Heavy- and light-chain changes against the acidic edge of a DUF2294 domain-containing protein

The most distinctive feature of this site is an aspartate in the middle of a strongly acidic stretch of strand, with a glutamate two residues before it and another directly after. It belongs to the target, a DUF2294 domain-containing protein from Bacillales, and the binder is an antibody Fv with a heavy and a light chain. Structures and outcomes alike were computed: the effect of each change was inferred from how a structure prediction model judged the interface, and nothing was measured. Numbering runs sequentially along each chain as shown, not by an antibody scheme.

Target sequence: MKQVKINLPNLTDFEASQCTDTTRAASSGGMSIVNSVNGKRLTLNAIILDSLSHPDSIQIAYTEGVIAIAKNLGDKHTDYKLSKSGKMSVIYNTALVKEIVERYELDYSERTSLTFPVLETDENDGEVIVFIQMKSRVPEVENE

Starting design: VH: QVQLQESGAELVRPGASVKLSCKASGYDITDRWMNWVKQRPGQGLEWIGNIDAKLGIINYNQKFKDKATLTVDKSSNTAYIQLSSPTSEDSAVYYCTRSGLMGFYWGQGTTLTVSA VL: DIQLTQSPALMSASPGEKVTMTCSASSSVSDMYWYQQKPRSSPKPWIYLSPLLHSGVPARFSGSGSGTSYSLTISSMEAEDAATYYCQQQDKLPVTFGGGTKLELK

Co-folded model of the target and the binder:
Amino acid sequence: MKQVKINLPNLTDFEASQCTDTTRAASSGGMSIVNSVNGKRLTLNAIILDSLSHPDSIQIAYTEGVIAIAKNLGDKHTDYKLSKSGKMSVIYNTALVKEIVERYELDYSERTSLTFPVLETDENDGEVIVFIQMKSRVPEVENE
Amino acid sequence: QVQLQESGAELVRPGASVKLSCKASGYDITDRWMNWVKQRPGQGLEWIGNIDAKLGIINYNQKFKDKATLTVDKSSNTAYIQLSSPTSEDSAVYYCTRSGLMGFYWGQGTTLTVSA
Amino acid sequence: DIQLTQSPALMSASPGEKVTMTCSASSSVSDMYWYQQKPRSSPKPWIYLSPLLHSGVPARFSGSGSGTSYSLTISSMEAEDAATYYCQQQDKLPVTFGGGTKLELK
């Protein structure tokens, strides 16, 4: 798989995409959230893992439309242990999946897995943070 | 490691156009917006505008559209702000900043003094 | 333009006191930022995508709020916390900052 560096323009001056296509923006994927009766898990692809230097665990934080993932976000954040699955890593955690699904009102009525792209990767004081885009485009025309 | 190195302090006479520089290292300036921010002594922060070096897009705060000109030199990884017809009200520290979801990464600032 | 109004403009606190300052936005802001600035220094990133703390920011700091009302809180004032704090939005152009809250040690 090729290394995908997302050359997204800075968010400072951009509105969300107006595309009505609900497929992932990045072809290489990113983070998948599996919400099935056979198990609930969060999956990180190789690009995310490479960016984080293949940690044993990660921490997760939420904003309105973005999830932050890092080895260390602070003392008050939970450490989620990663299990290897091929070139990916997985967090098997029903409570975590439920929390994310409820927070972002994710719709699993027609599928068991949703995949979310990396929006930006950044670094502060040697600590890498990966930002996952959880909000897709807002289709304002259809609501009128 | 991301660093923004701004040009040294400037003392200019009113009306003498001035150009300040901001050299980025540790990243390619085509990957992020570069902003400029003004801070007058003892006062708050004012966003002047930004430039997307990859697409050549420039956004100006309306307040500064007739004062500031933003440019980049991709080959030297350097951003510039040119201030036209400076007056004493343009005396300030000028920061270059790199945009991101973690907020602005700030240069050390360049002090511009416009002597009457 | 999204106007950010910080309150109070100036405040003092003794060591150990709880400090809370506010940032009110003229319209809804999804992602609020905070910077700490000390004299003769550039602003330092402090809180991003409120309430996330930048690396090296002491845990006594916290961010809260949503929509048009945001706060920065210091659970127990330390001498090194004396500084000016600015809120910032970058949801819509122009990027705007609050007028700042200058926090002094009493």

The aspartate is D122 of the target. In the starting model, heavy R32 and heavy R98 both formed salt bridges with it, and R32 also paired with target E120. Heavy L101 and M102 lay against the neighboring strands, around target L119, I129 and F131. The light chain covered the other side, with Y48 and L49 near target F131, L52 on A61, and H54 and S55 by N124 and D125. Each candidate below was built on the current lead, meaning the best design up to that point.

The first candidate carried a change from R to Y at heavy position 98, in CDR-H3. It was predicted to be strongly destabilizing for binding, and the starting design stayed the lead. R98 had formed a salt bridge with target D122. The model could not place Y98 reliably, so its new contacts cannot be read. The likely reason is charge: tyrosine is neutral and cannot replace a salt bridge to an aspartate.

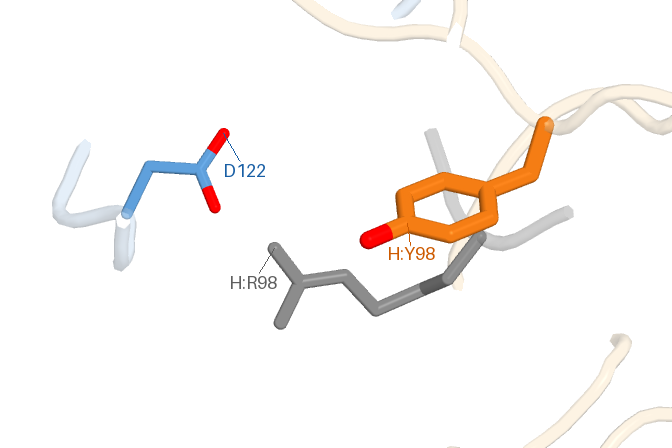
Heavy R98 (gray) changed to Y (orange), with target D122 in blue. Only one of the repeated predictions is pictured each time, with dashes for its possible hydrogen bonds; the discussion ignores those that don't recur across predictions.

The next candidate combined L to E at light position 49, in CDR-L2, with L to N at light position 93, in CDR-L3. Engineered into the current lead, the pair was predicted to loosen binding greatly, and neither change was kept. L49 had rested against target T63 and F131, while L93 had no lasting contact with the target. Neither new side chain was placed dependably. A negative charge where a greasy side chain had met F131 is a plausible cause, but the two changes were never separated.

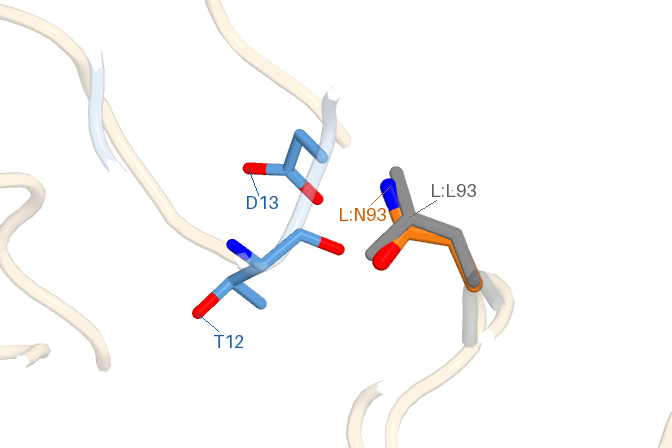
Light L93 changed to N, with the variant laid onto the earlier design's pose and target T12 and D13 drawn.

Then came F to R at heavy position 104, in CDR-H3. Against the current lead it was predicted to be far weaker, and the lead was unchanged. F104 had made no lasting contact with the target, and the model offered no dependable position for R104. The contacts therefore do not explain the loss. One possibility is that swapping a large aromatic for a charged side chain disturbed the binder itself.

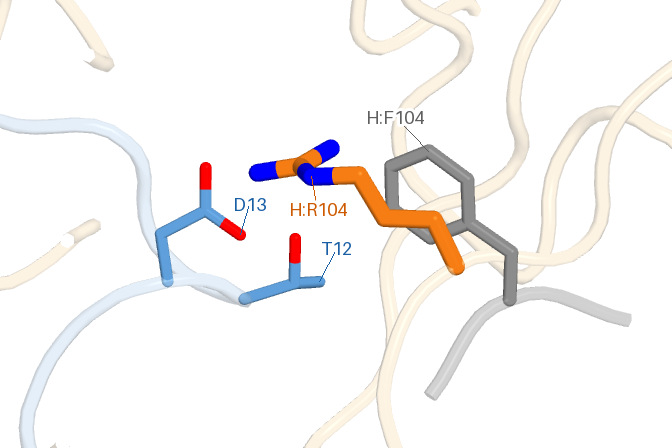
Heavy F104 changed to R, with target T12 and D13 drawn.

The following candidate changed P to H at light position 51, in CDR-L2. Computationally, it bound more favorably than the current lead, and it became the new lead. P51 had made no lasting contact with the target. H51 came within light touching distance of target A61, Y62 and T63, and the modelled pose moved as a whole. Histidine has a polar side chain that can hydrogen-bond, which proline lacks, and that may have helped. Contacts this slight explain the gain only in part.

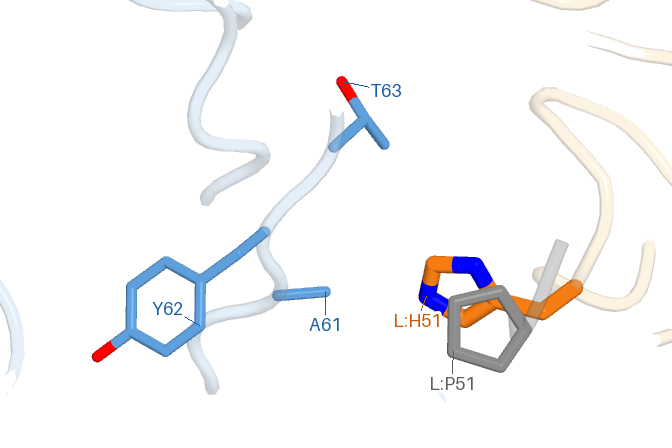
Light P51 changed to H, with target A61, Y62 and T63 drawn.

Two heavy-chain changes were tested together next: R to L at position 32, in CDR-H1, and N to Y at position 59, in CDR-H2. The verdict was a prediction of strongly destabilized binding, and H51 alone was carried forward. R32 had lain against target E120, formed salt bridges with E120 and D122, and used its side chain to hydrogen-bond to the backbone of T121. N59 had no lasting target contact. Neither replacement could be placed with confidence. Leucine has no charge to offer the two acids, which probably mattered, though Y59 may have contributed.

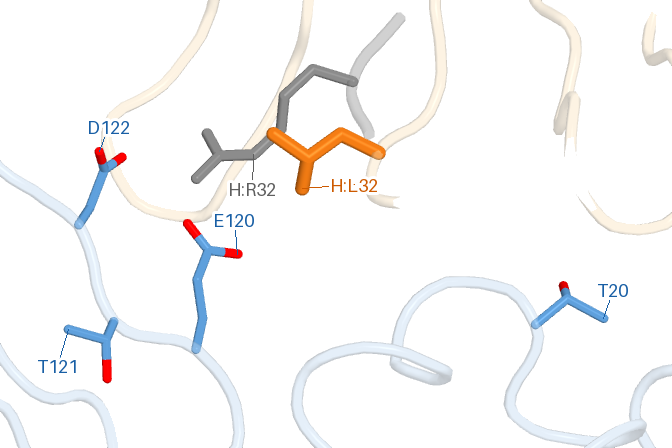
Heavy R32 changed to L, with target T20, E120, T121 and D122 drawn.

Another pair followed: N to D at heavy position 50, in CDR-H2, and L to F at light position 52, in CDR-L2. Built into the current lead, these changes were predicted to loosen binding by a wide margin, and both were dropped. N50 had no lasting contact with the target, and L52 had sat against target A61. The model settled on no reliable arrangement for either new residue. An extra negative charge on a binder facing an acidic target could be unwelcome, but the bulkier F52 is just as open to suspicion.

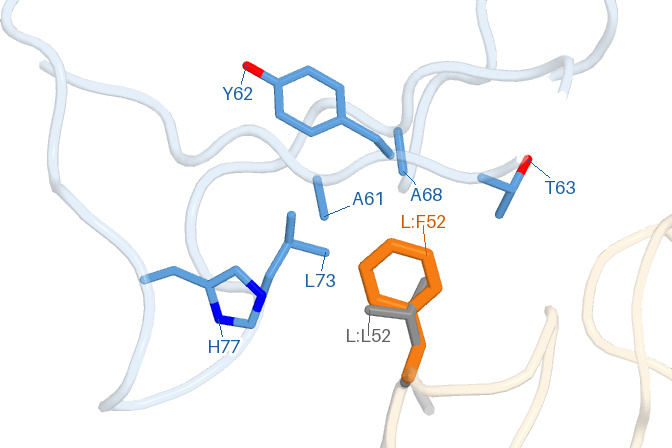
Light L52 changed to F, with target A61, Y62, T63, A68, L73 and H77 drawn.

At light position 55, in CDR-L2, S was changed to R. Against the current lead this candidate was predicted to be equivalent, so the lead kept S55. The serine had touched only target N124. R55 reached much further in the model: it lay along N124, D125 and E127, formed a salt bridge with D125, and hydrogen-bonded to N124 through its own backbone. The pose moved too. Why these added contacts brought no predicted gain is not clear from the model; the cost of holding a long, flexible side chain in place may have offset them.

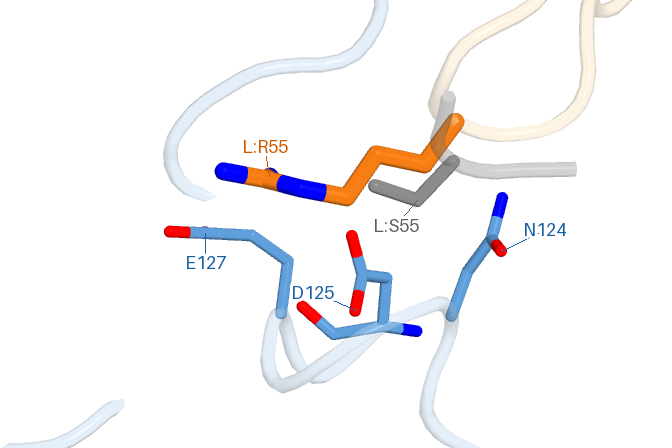
Light S55 changed to R, with target N124, D125 and E127 drawn.

Heavy position 32 came up again, this time R to K, together with S to T at heavy position 99, in CDR-H3. Computationally, the binder with both changes bound far less favorably than the current lead, and neither was adopted. R32 was still making its salt bridges to target E120 and D122 and its hydrogen bond to the backbone of T121, while S99 had no lasting target contact. No trustworthy position emerged for K32 or T99. Lysine keeps the positive charge but has fewer hydrogen-bonding groups than arginine, so charge alone may not be enough here. T99 remains a possible contributor.

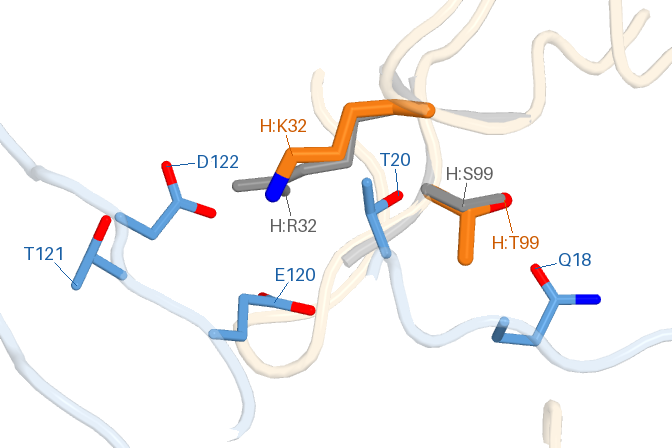
Heavy R32 changed to K and S99 to T, with the variant laid onto the earlier design's pose and target Q18, T20, E120, T121 and D122 drawn.

L to I at light position 93 was tried next, on its own. It was predicted to be neutral for binding, and the lead was left as it was. L93 had rested against target A16; I93 held no lasting contact, and the pose moved. Leucine and isoleucine are similar in size and greasiness, and the contact lost was a small one, which fits a flat result.

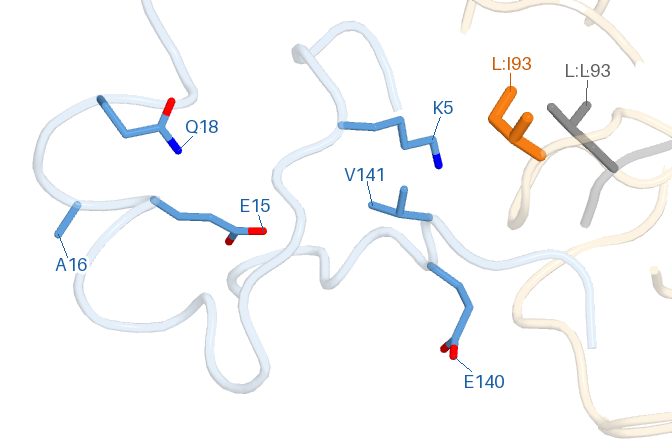
Light L93 changed to I, with target K5, E15, A16, Q18, E140 and V141 drawn.

The next candidate carried D to Y at light position 31, in CDR-L1. Engineered into the current lead, it was predicted to tighten binding, and it became the new lead. D31 had only grazed target T63. In a moved pose, Y31 lay against T63 and E64, and its side chain hydrogen-bonded to T63 and to the backbone of G65. Tyrosine offers both an aromatic ring and a hydroxyl, and the change also takes a negative charge away from the neighborhood of E64, so the gain has a reasonable chemical basis.

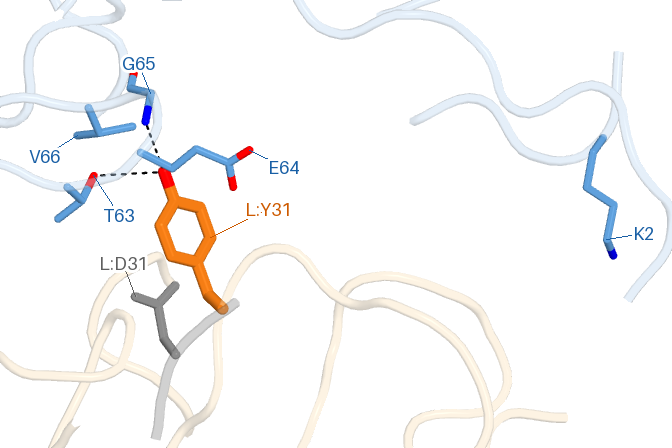
Light D31 changed to Y, with target K2, T63, E64, G65 and V66 drawn.

Y to F at light position 48, a framework residue, removed a single hydroxyl. Against the current lead it was predicted to be equivalent, and Y48 was retained. Both side chains lay against target F131, despite some movement of the pose. The aromatic ring is common to both, so the hydroxyl appears to matter little here.

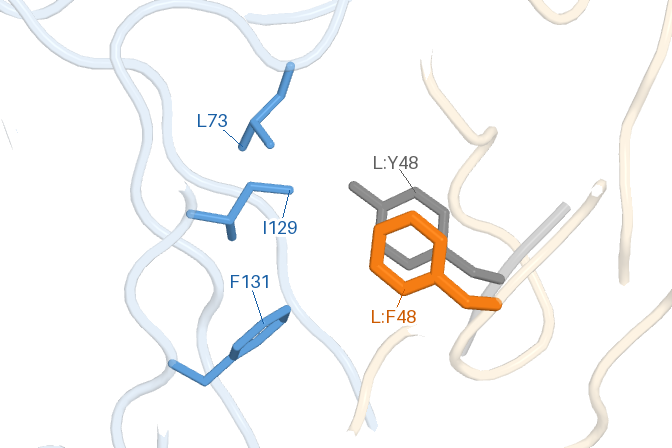
Light Y48 changed to F, with target L73, I129 and F131 drawn.

At light position 54, in CDR-L2, H was changed to T. Computationally, the candidate bound less favorably than the current lead, and H54 stayed. H54 had hydrogen-bonded to target N124, whereas the smaller T54 made only slight contact with it. The pose moved, and a hydrogen bond from the side chain of heavy Y105 to the backbone of target E123 disappeared as well. The shorter side chain may simply reach less far, but the loss cannot be pinned on position 54's own contact alone.

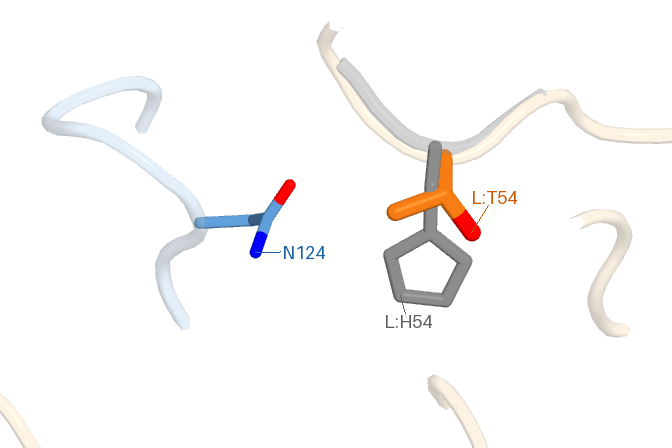
Light H54 changed to T, with the old binder laid onto the new pose and target N124 drawn.

One position earlier, at light 53, L was changed to F. This candidate was predicted to be neutral for binding and was not carried forward. L53 had no lasting target contact, and F53 made only a slight one with N124. The pose moved, and the hydrogen bond between light H54 and N124 was no longer seen. Losing that bond here brought no predicted penalty, a caution against crediting any single contact with too much.

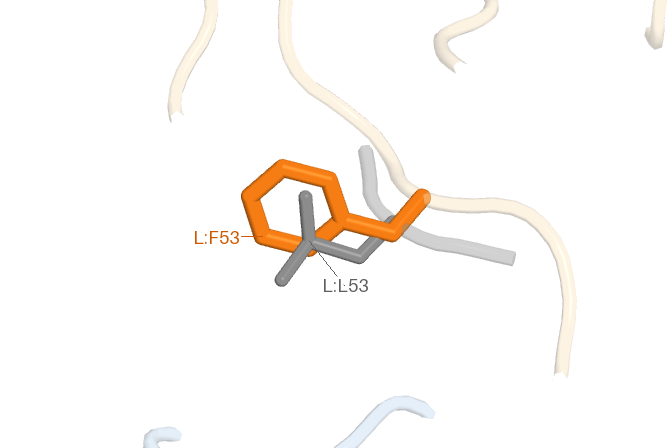
Light L53 changed to F, with no target residue close enough to be drawn.

Two light-chain changes came next: Y to M at position 31 and L to I at position 93. Built into the current lead, they were predicted to loosen binding, and Y31 and L93 were kept. Y31 had hydrogen-bonded to target T63 and to the backbone of G65 while lying against T63 and E64. M31 only brushed T63 and V66. I93 gave up a slight contact with Q3, and light Y48 gained one with I129. Methionine has no hydroxyl with which to make those hydrogen bonds. Since L93I had been neutral alone in the earlier lead, position 31 is the likelier source of the loss, though not a proven one.

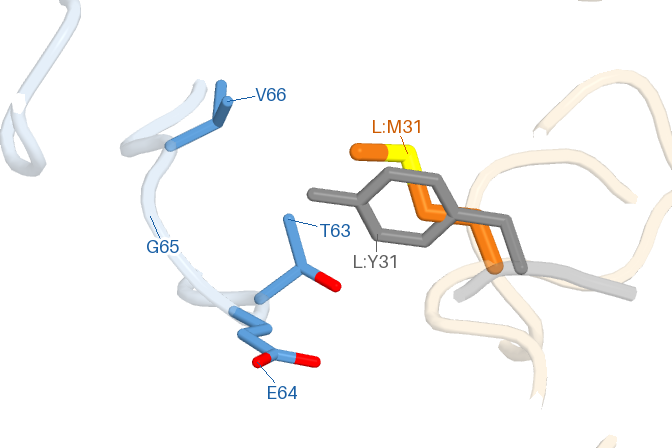
Light Y31 changed to M, with target T63, E64, G65 and V66 drawn.

Another candidate joined M to L at heavy position 102, in CDR-H3, with S to R at light position 55. Against the current lead it was predicted to be stronger, and both changes were adopted. L102 stayed against target D122, N124 and F131 but gave up M102's contact with I129. R55 again lay along N124, D125 and E127, with a backbone hydrogen bond to N124, this time without a listed salt bridge to D125. S55R had been neutral by itself in an earlier lead, and M102L was never tested alone, so the gain belongs to the pair. The contacts do not show how it arose.

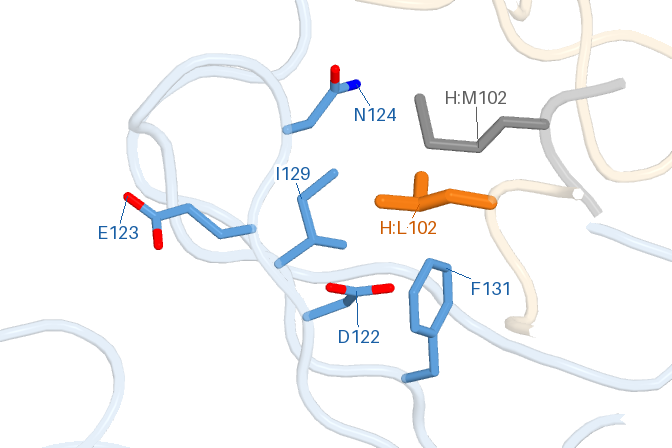
Heavy M102 changed to L, with target D122, E123, N124, I129 and F131 drawn.

That candidate was the best of all. It differs from the starting design by L102 in the heavy chain and by Y31, H51 and R55 in the light chain, and it was predicted to bind far more strongly than the start.

Final design: VH: QVQLQESGAELVRPGASVKLSCKASGYDITDRWMNWVKQRPGQGLEWIGNIDAKLGIINYNQKFKDKATLTVDKSSNTAYIQLSSPTSEDSAVYYCTRSGLLGFYWGQGTTLTVSA VL: DIQLTQSPALMSASPGEKVTMTCSASSSVSYMYWYQQKPRSSPKPWIYLSHLLHRGVPARFSGSGSGTSYSLTISSMEAEDAATYYCQQQDKLPVTFGGGTKLELK

In its model, the side chain of light H51 hydrogen-bonded to the backbone of target Y62, a firmer contact than when it was introduced. Heavy R32 and R98 kept their salt bridges.

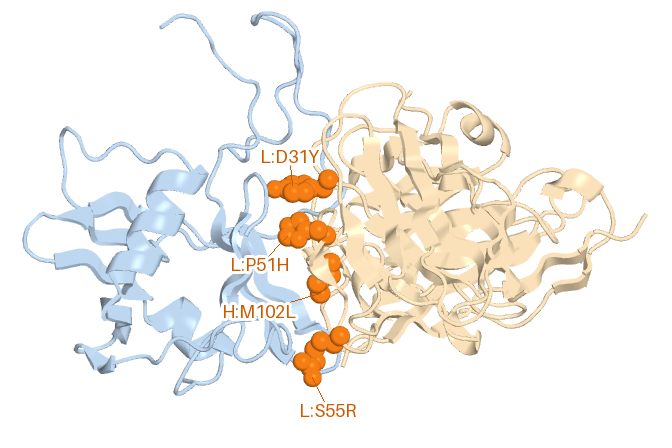
The whole final complex, with the target in pale blue, the binder in pale orange, and the side chains that differ from the start shown as orange spheres.

For a binder to this target, the predictions favor two arginines facing the acidic strand. Heavy R98 has the clearest support, because its loss was tested alone. Heavy R32 is probably as important, since neither leucine nor lysine was tolerated, although each came with a second change. Beside them, heavy L101 and position 102 supply greasy contact with F131, and leucine suits 102 at least when light R55 is present. Heavy F104 is best left alone, even without a visible target contact.

On the light chain, the predictions favor tyrosine at 31, where a ring and a hydroxyl meet T63, E64 and G65; histidine at 51; histidine rather than threonine at 54; and an aromatic residue at 48, with or without its hydroxyl. Arginine at 55 is acceptable and may help in combination. Position 93 tolerates leucine or isoleucine, and 53 tolerates phenylalanine. What to avoid most clearly is neutralizing heavy R98. Adding acidic residues to the binder also looks unwise, though glutamate at light 49 and aspartate at heavy 50 were each tested only alongside another change.